# Fitting a minibinder to a lactose/cellobiose transporter subunit

A site that mixes greasy and polar groups poses a double problem: a binder must cover the nonpolar surface without stranding polar side chains away from water. The helical site on PTS lactose/cellobiose transporter subunit IIA, from Lactobacillaceae, was of this kind, and the binder was an 83-residue miniprotein.

Target sequence: MTPSNDQLAMQILLAAGQAKQELFHAITVHRQGQALTLQSGRSHLVTAHQAQNQLTARLADQQTSPDILTCHAMDTLMAVESNYELVQALLSESSEV

Starting binder: SNLSNRPRMTFRLTADGEVLPISKSDNVSADEFQEHLPQVRRFVEKFRSAGYSPRQIRDHISGIYSEQLGIDVEIEVDPDDEQ

Computed backbone of the complex, before any changes:
Amino acid sequence: MTPSNDQLAMQILLAAGQAKQELFHAITVHRQGQALTLQSGRSHLVTAHQAQNQLTARLADQQTSPDILTCHAMDTLMAVESNYELVQALLSESSEV
Amino acid sequence: SNLSNRPRMTFRLTADGEVLPISKSDNVSADEFQEHLPQVRRFVEKFRSAGYSPRQIRDHISGIYSEQLGIDVEIEVDPDDEQ
């Protein structure tokens, strides 16, 4: 069964939300003295990107524009990825390892 | 006047999934407010059926409206849904 456009958008949002949750957890334990580890959160970003790639390929094949739910899902994923880039730049470099 | 102020609408999401209109800013007409209610209900249904919590639903609908429509939507959630 092929997921609908709405289901793919929801999959993007779910995985992006999981990645964000893991990022905040990683920051919390890092502030307690543990090394910053982003691997588990990044695996959720991979999942989100797989859903986004399927959705964008389908929209291109259908020659249709994303609706506002899809736009929100894509924007959310972009924002979470930016959060990962910022945290890695600020905290991994300051930890010197 | 017109407005550096963004239009604002407030709805309540009850524990059983009902969406109630609560208030609107002066730069939103009553007709416009009523026209958005079905769309908000549809989004609530989509997110609830996908398993999202009331807080997540509030945040996603607020994001959609702010990002895509330029409207500040607040969704009041029951305190019991904060668990």

The target offered nonpolar M10, L13, L14, I68, L69 and C71 alongside H72 and the acids D6 and D75. The binder faced them with its first helix (F43, K46, F47, A50), a loop (Y52) and its second helix (H60, I64, E67, Q68, L69).

All structures and binding effects here were computed, and none was measured in a laboratory. Each candidate was made by editing binder residues in the best design so far.

## 1. F47S+H60M+I64V

Binder F47 lay against target M10, L13 and L69. On the second helix, H60 touched target L13 and hydrogen-bonded to H72, while I64 met target I68 and H72. With these edits in place, predicted binding was far weaker than for the starting design. No reliable pose emerged, possibly because nonpolar bulk and a hydrogen-bonding group were lost together.

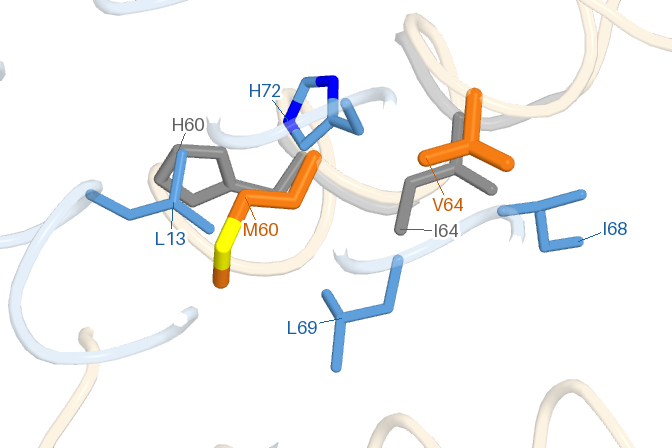
I64V and H60M overlaid on the earlier pose, with old side chains gray, new ones orange and target L13, I68, L69 and H72 blue. Dashes in these pictures mark polar contacts in a single prediction; the discussion ignores those that don't recur across predictions.

## 2. Y52F+H60M+I64L

Loop residue Y52 rested on target M10 and hydrogen-bonded to the backbone of M10 and L14, while binder H60 and I64 both met target H72. When these edits were applied, contact was expected to weaken greatly. The binder could not be placed with confidence, and no single edit could be blamed.

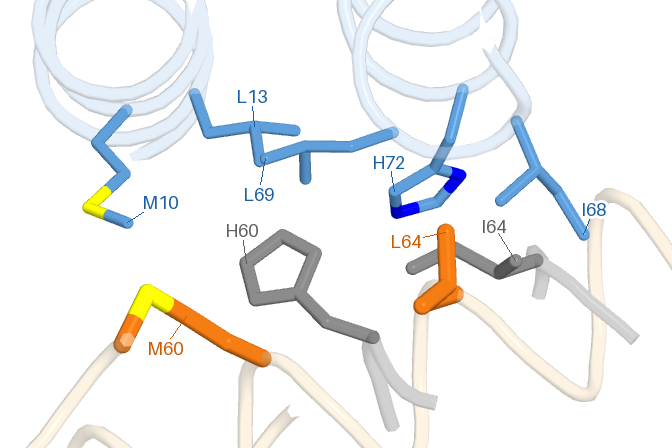
I64L and H60M near target M10, L13, I68 and H72.

## 3. F47I+H60N+E67H

Binder F47 covered target M10, L13 and L69, and binder H60 and E67 each hydrogen-bonded to target H72. Provided these edits were present, the binder's hold was predicted to loosen sharply. Its position became uncertain. Losing the phenyl ring while changing both polar partners may have undermined both helices' contacts.

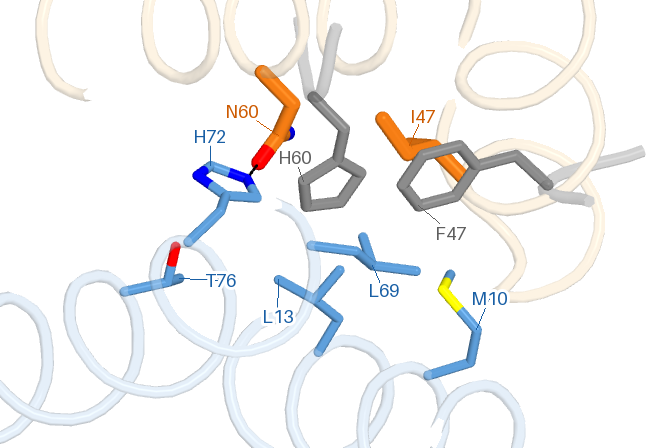
F47I and H60N near target M10, L13, L69 and H72.

## 4. N5D+E67D

Binder N5, in a loop, had no lasting target contact, whereas E67 hydrogen-bonded to target H72 near the like-charged D75. Binding was computed for this variant, and the result was a loss relative to the starting design. Neither new aspartate engaged the target steadily. Being one carbon shorter, aspartate at 67 probably could not reach H72, although N5D was not separately tested.

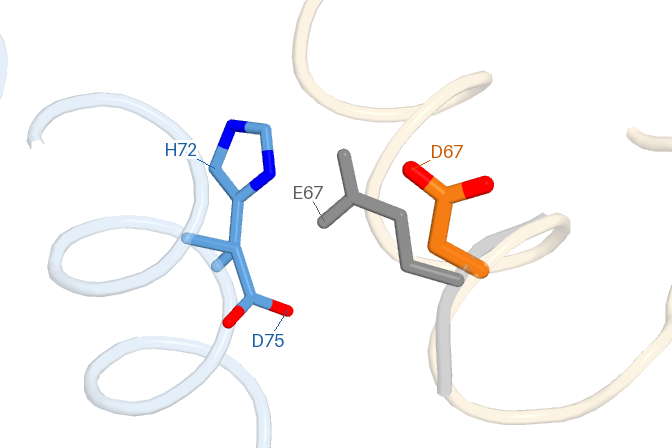
E67D beside target H72 and D75.

## 5. F47L+Q68D

Binder F47 sat on target M10, L13 and L69, while Q68 touched target I68 and C71 and hydrogen-bonded to D75. The change hurt predicted binding badly, leaving no dependable pose. Aspartate may have repelled target D75, and leucine may have filled the ring's space poorly.

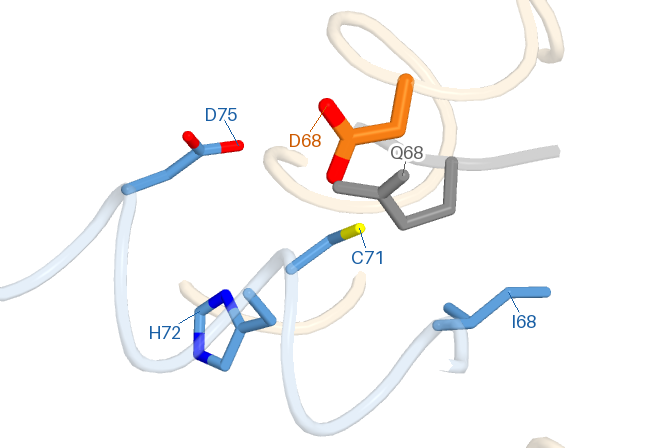
Q68D among target I68, C71, H72 and D75.

## 6. H60Y+E67Y

Binder H60 and E67 shared target H72 as a hydrogen-bond partner. With both tyrosines in place, modelled binding was far weaker than for the starting design. No clear arrangement was found, perhaps because two large rings could not fit around one histidine.

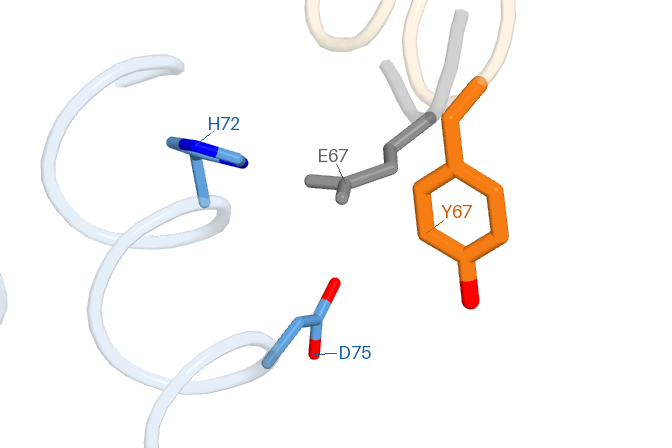
E67Y beside target H72 and D75.

## 7. K46R+Y52A+H60E

Binder K46 formed a salt bridge with target D6, Y52 engaged target M10 and L14, and H60 met target L13 and H72. When these edits were applied, contact was expected to weaken greatly.

R46 bridged to target D6 and D67 and touched target L69, and E60 kept the histidine's partners. However, A52 only grazed M10, and the second helix lost some packing against target I68 and C71. An extra salt bridge apparently could not repay the lost nonpolar contact.

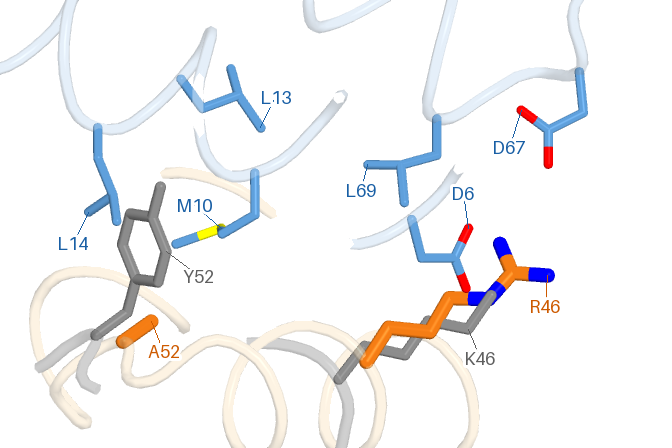
K46R and Y52A near target D6, M10, L14 and D67.

## 8. Y52F+Q68R

Binder Y52 touched target M10 and bonded to the backbone of M10 and L14, while Q68 met target I68, C71 and D75. Provided both edits were present, the binder's hold was predicted to tighten, and this became the best design so far.

F52 gave up the backbone hydrogen bonds but nestled against target M10, L13 and L14. R68 kept the packing on I68 and C71 without the bond to D75. Broader nonpolar contact by the ring was a plausible cause, though the edits were not separated. Both were carried forward.

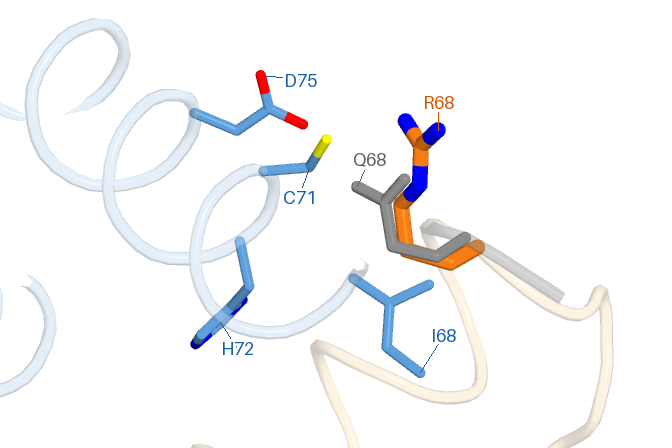
Q68R among target I68, C71, H72 and D75.

## 9. F47I+A50W+R68L

Binder F47 now touched target M10 and L13, A50 touched M10, and R68 lay along target I68 and C71. The change hurt predicted binding severely compared with candidate 8, and no trustworthy pose remained. Tryptophan may have crowded M10, or isoleucine may have been a poor substitute for a flat ring.

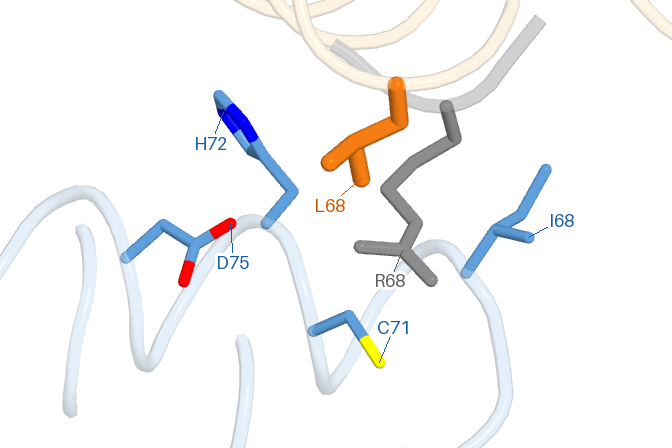
R68L overlaid on the earlier pose, near target I68, C71, H72 and D75.

## 10. V40I+F52A+H60E

Binder V40, in the first helix, made no regular target contact. F52 covered target M10, L13 and L14, and H60 met target L13 and H72. Binding was computed for this variant, and the result was a large loss relative to candidate 8. The pose was unresolved, but removal of the loop's ring was a likely contributor.

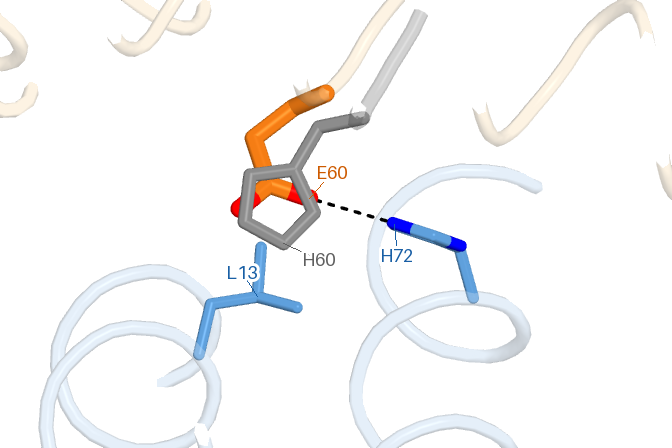
H60E beside target L13 and H72.

## 11. A50R+F52V+R68Q

Binder A50 touched target M10, F52 spanned target M10, L13 and L14, and R68 met target I68 and C71. With these edits in place, predicted binding was far weaker than for the best design so far.

R50 lay on target M10 and L14 and hydrogen-bonded to the backbone of Q7. Binder Q68 regained target D75, and F43 reached target L69. Yet V52 merely brushed L14, suggesting that these additions could not replace the ring.

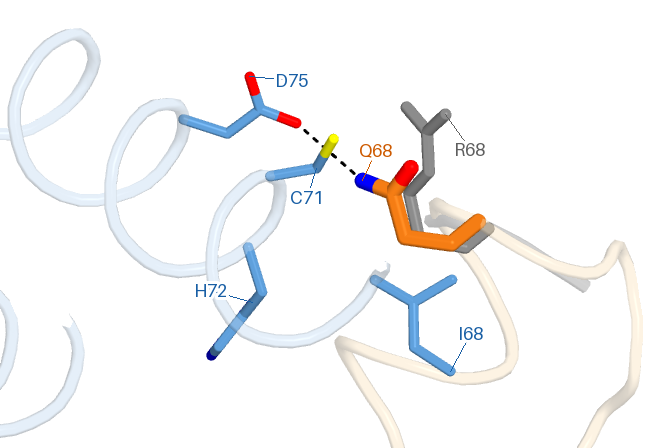
R68Q among target I68, C71, H72 and D75.

## 12. F52Y+H60E+R68Q

Binder F52 covered target M10, L13 and L14, H60 met target L13 and H72, and R68 lay on target I68 and C71. When these edits were applied, contact was expected to weaken relative to candidate 8.

E60 retained the histidine's partners and Q68 bonded to target D75, but Y52 packed only against M10, which binder A50 no longer touched. The restored hydroxyl may have shifted the ring, although the new charge at 60 could also have mattered.

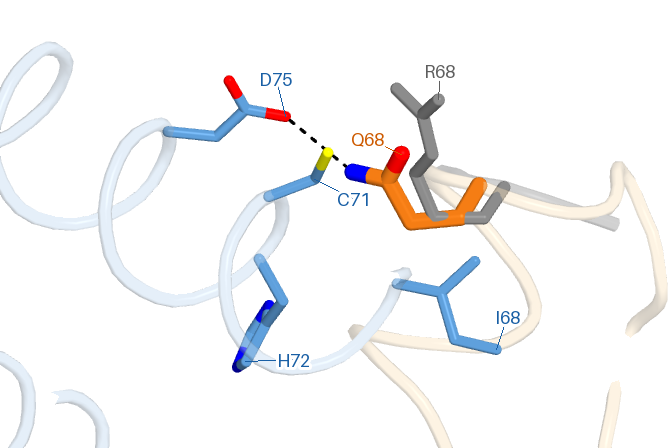
R68Q with target I68, C71, H72 and D75.

## 13. F47Y+G63L

Binder F47 rested on target M10 and L13, while G63, in the second helix, scarcely reached target H72. Provided these edits were present, the binder's hold was predicted to be much looser than in candidate 8.

Y47 contacted target M10, L13 and L69, and L63 leaned on H72. Elsewhere, binder F52 lost M10 and H60 lost L13, so the added bulk seemed to displace existing contacts.

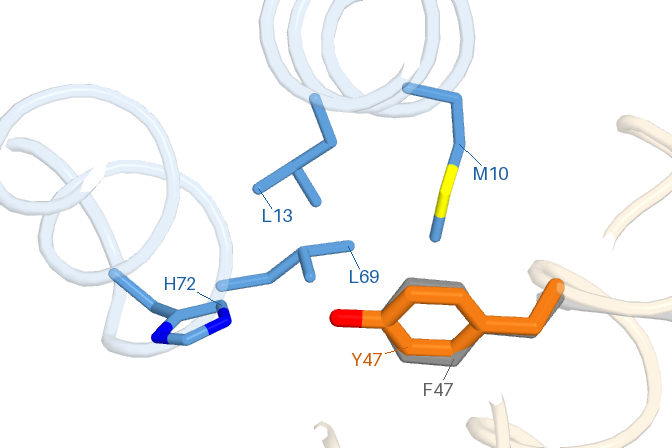
F47Y near target M10, L13, L69 and H72.

## 14. F52V+G63Y

Binder F52 lay across target M10, L13 and L14, and G63 only skimmed target H72. The change hurt predicted binding greatly compared with the best design so far.

Y63 settled against H72, but V52 hardly reached L14, and binder F43 and I64 both lost target I68. Shrinking one part of the binding face while enlarging another may have tilted it.

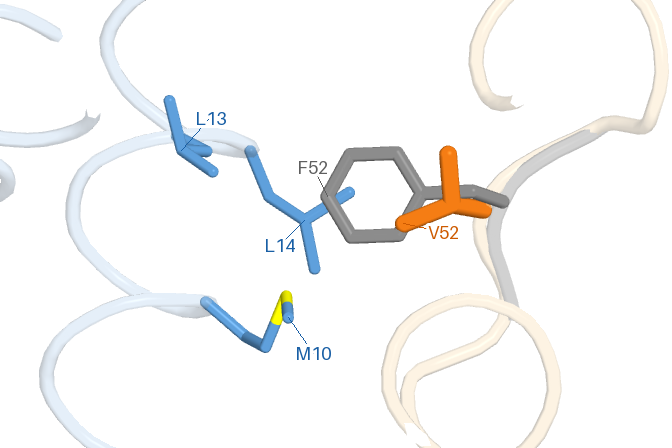
F52V beside target M10, L13 and L14.

## 15. F47Q+F52L+I64M

Binder F47 and F52 shared target M10 and L13, while I64 touched target I68 and H72. Binding was computed for this variant, and the result was a large loss relative to candidate 8. No convincing placement emerged, plausibly because both rings over that patch were gone.

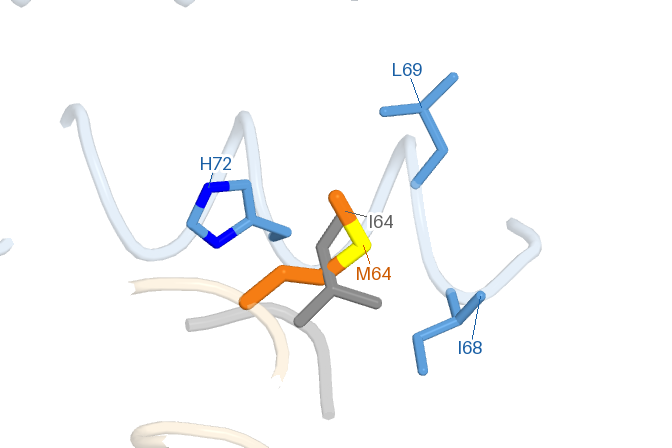
I64M near target I68, L69 and H72.

## 16. F47D+E67G+R68L

Binder F47 touched target M10 and L13, E67 bonded to target H72, and R68 met target I68 and C71. With these edits in place, modelled binding was far weaker than for candidate 8, and the pose was indeterminate. Burying aspartate against nonpolar residues was probably costly, while glycine removed a hydrogen-bonding group and may have destabilized the helix.

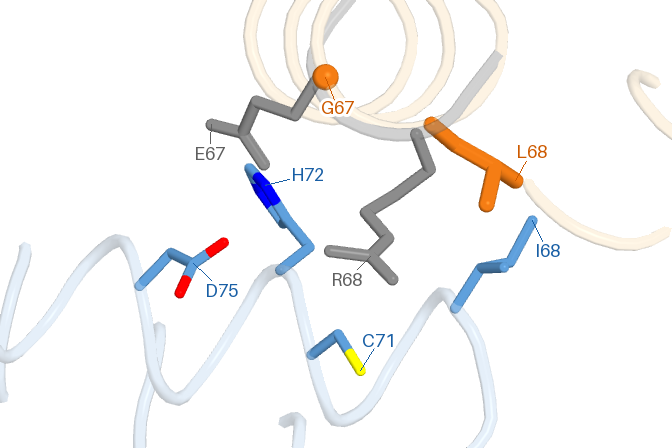
R68L and E67G overlaid on the earlier pose, near target I68, C71, H72 and D75.

## 17. N5D+A30D+R68Q

Binder N5, in a loop, and A30, in the first helix, had no persistent target contacts, while R68 rested on target I68 and C71. When these edits were applied, contact was expected to strengthen over candidate 8, and all three were kept.

Q68 touched target I68 and restored the hydrogen bond to D75, this time with F52 present. That bond may have helped. Neither aspartate engaged the target steadily, so contacts could not explain any contribution from them.

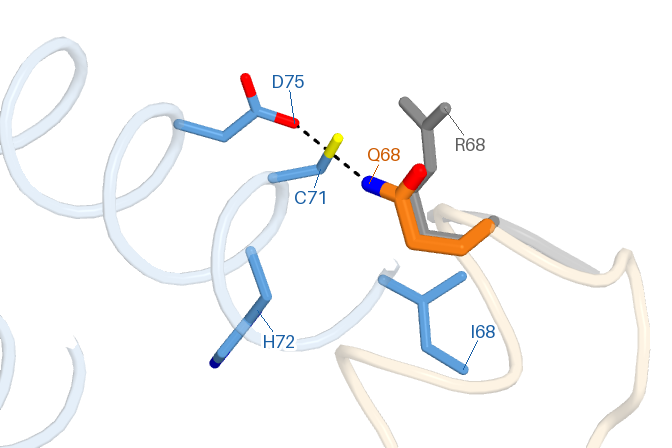
R68Q beside target I68, C71, H72 and D75.

## The resulting design

Candidate 17 was the best overall. It differed from the start by N5D+A30D+Y52F and was predicted to bind far better.

Final binder: SNLSDRPRMTFRLTADGEVLPISKSDNVSDDEFQEHLPQVRRFVEKFRSAGFSPRQIRDHISGIYSEQLGIDVEIEVDPDDEQ

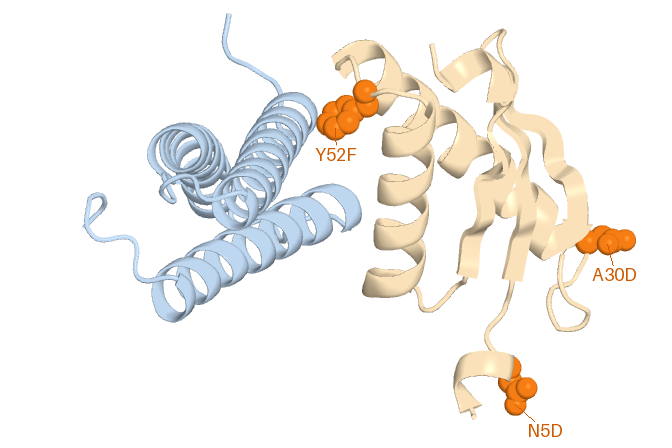
The whole final complex, with the target pale blue, the binder pale orange and side chains that differ from the start as orange spheres.

## What this target wanted from a binder

The predictions favored phenylalanines at binder positions 47 and 52, together covering target M10, L13 and L14, with a small A50 alongside. Nonpolar binder F43, I64 and L69 covered target I68. Around these, binder K46 paired with target D6, H60 and E67 hydrogen-bonded to target H72, and Q68 bonded to target D75. Arginine at 68 also appeared in an improved design.

The predictions disfavored candidates that replaced F47, lacked a ring at 52, enlarged G63 or altered H60, I64 or E67. Since edits always came in groups, these positional preferences remained inferences. New contacts repeatedly failed to compensate for lost ones, so the favored binder kept its aromatic cover intact and surrounded it with polar side chains long enough to reach their partners.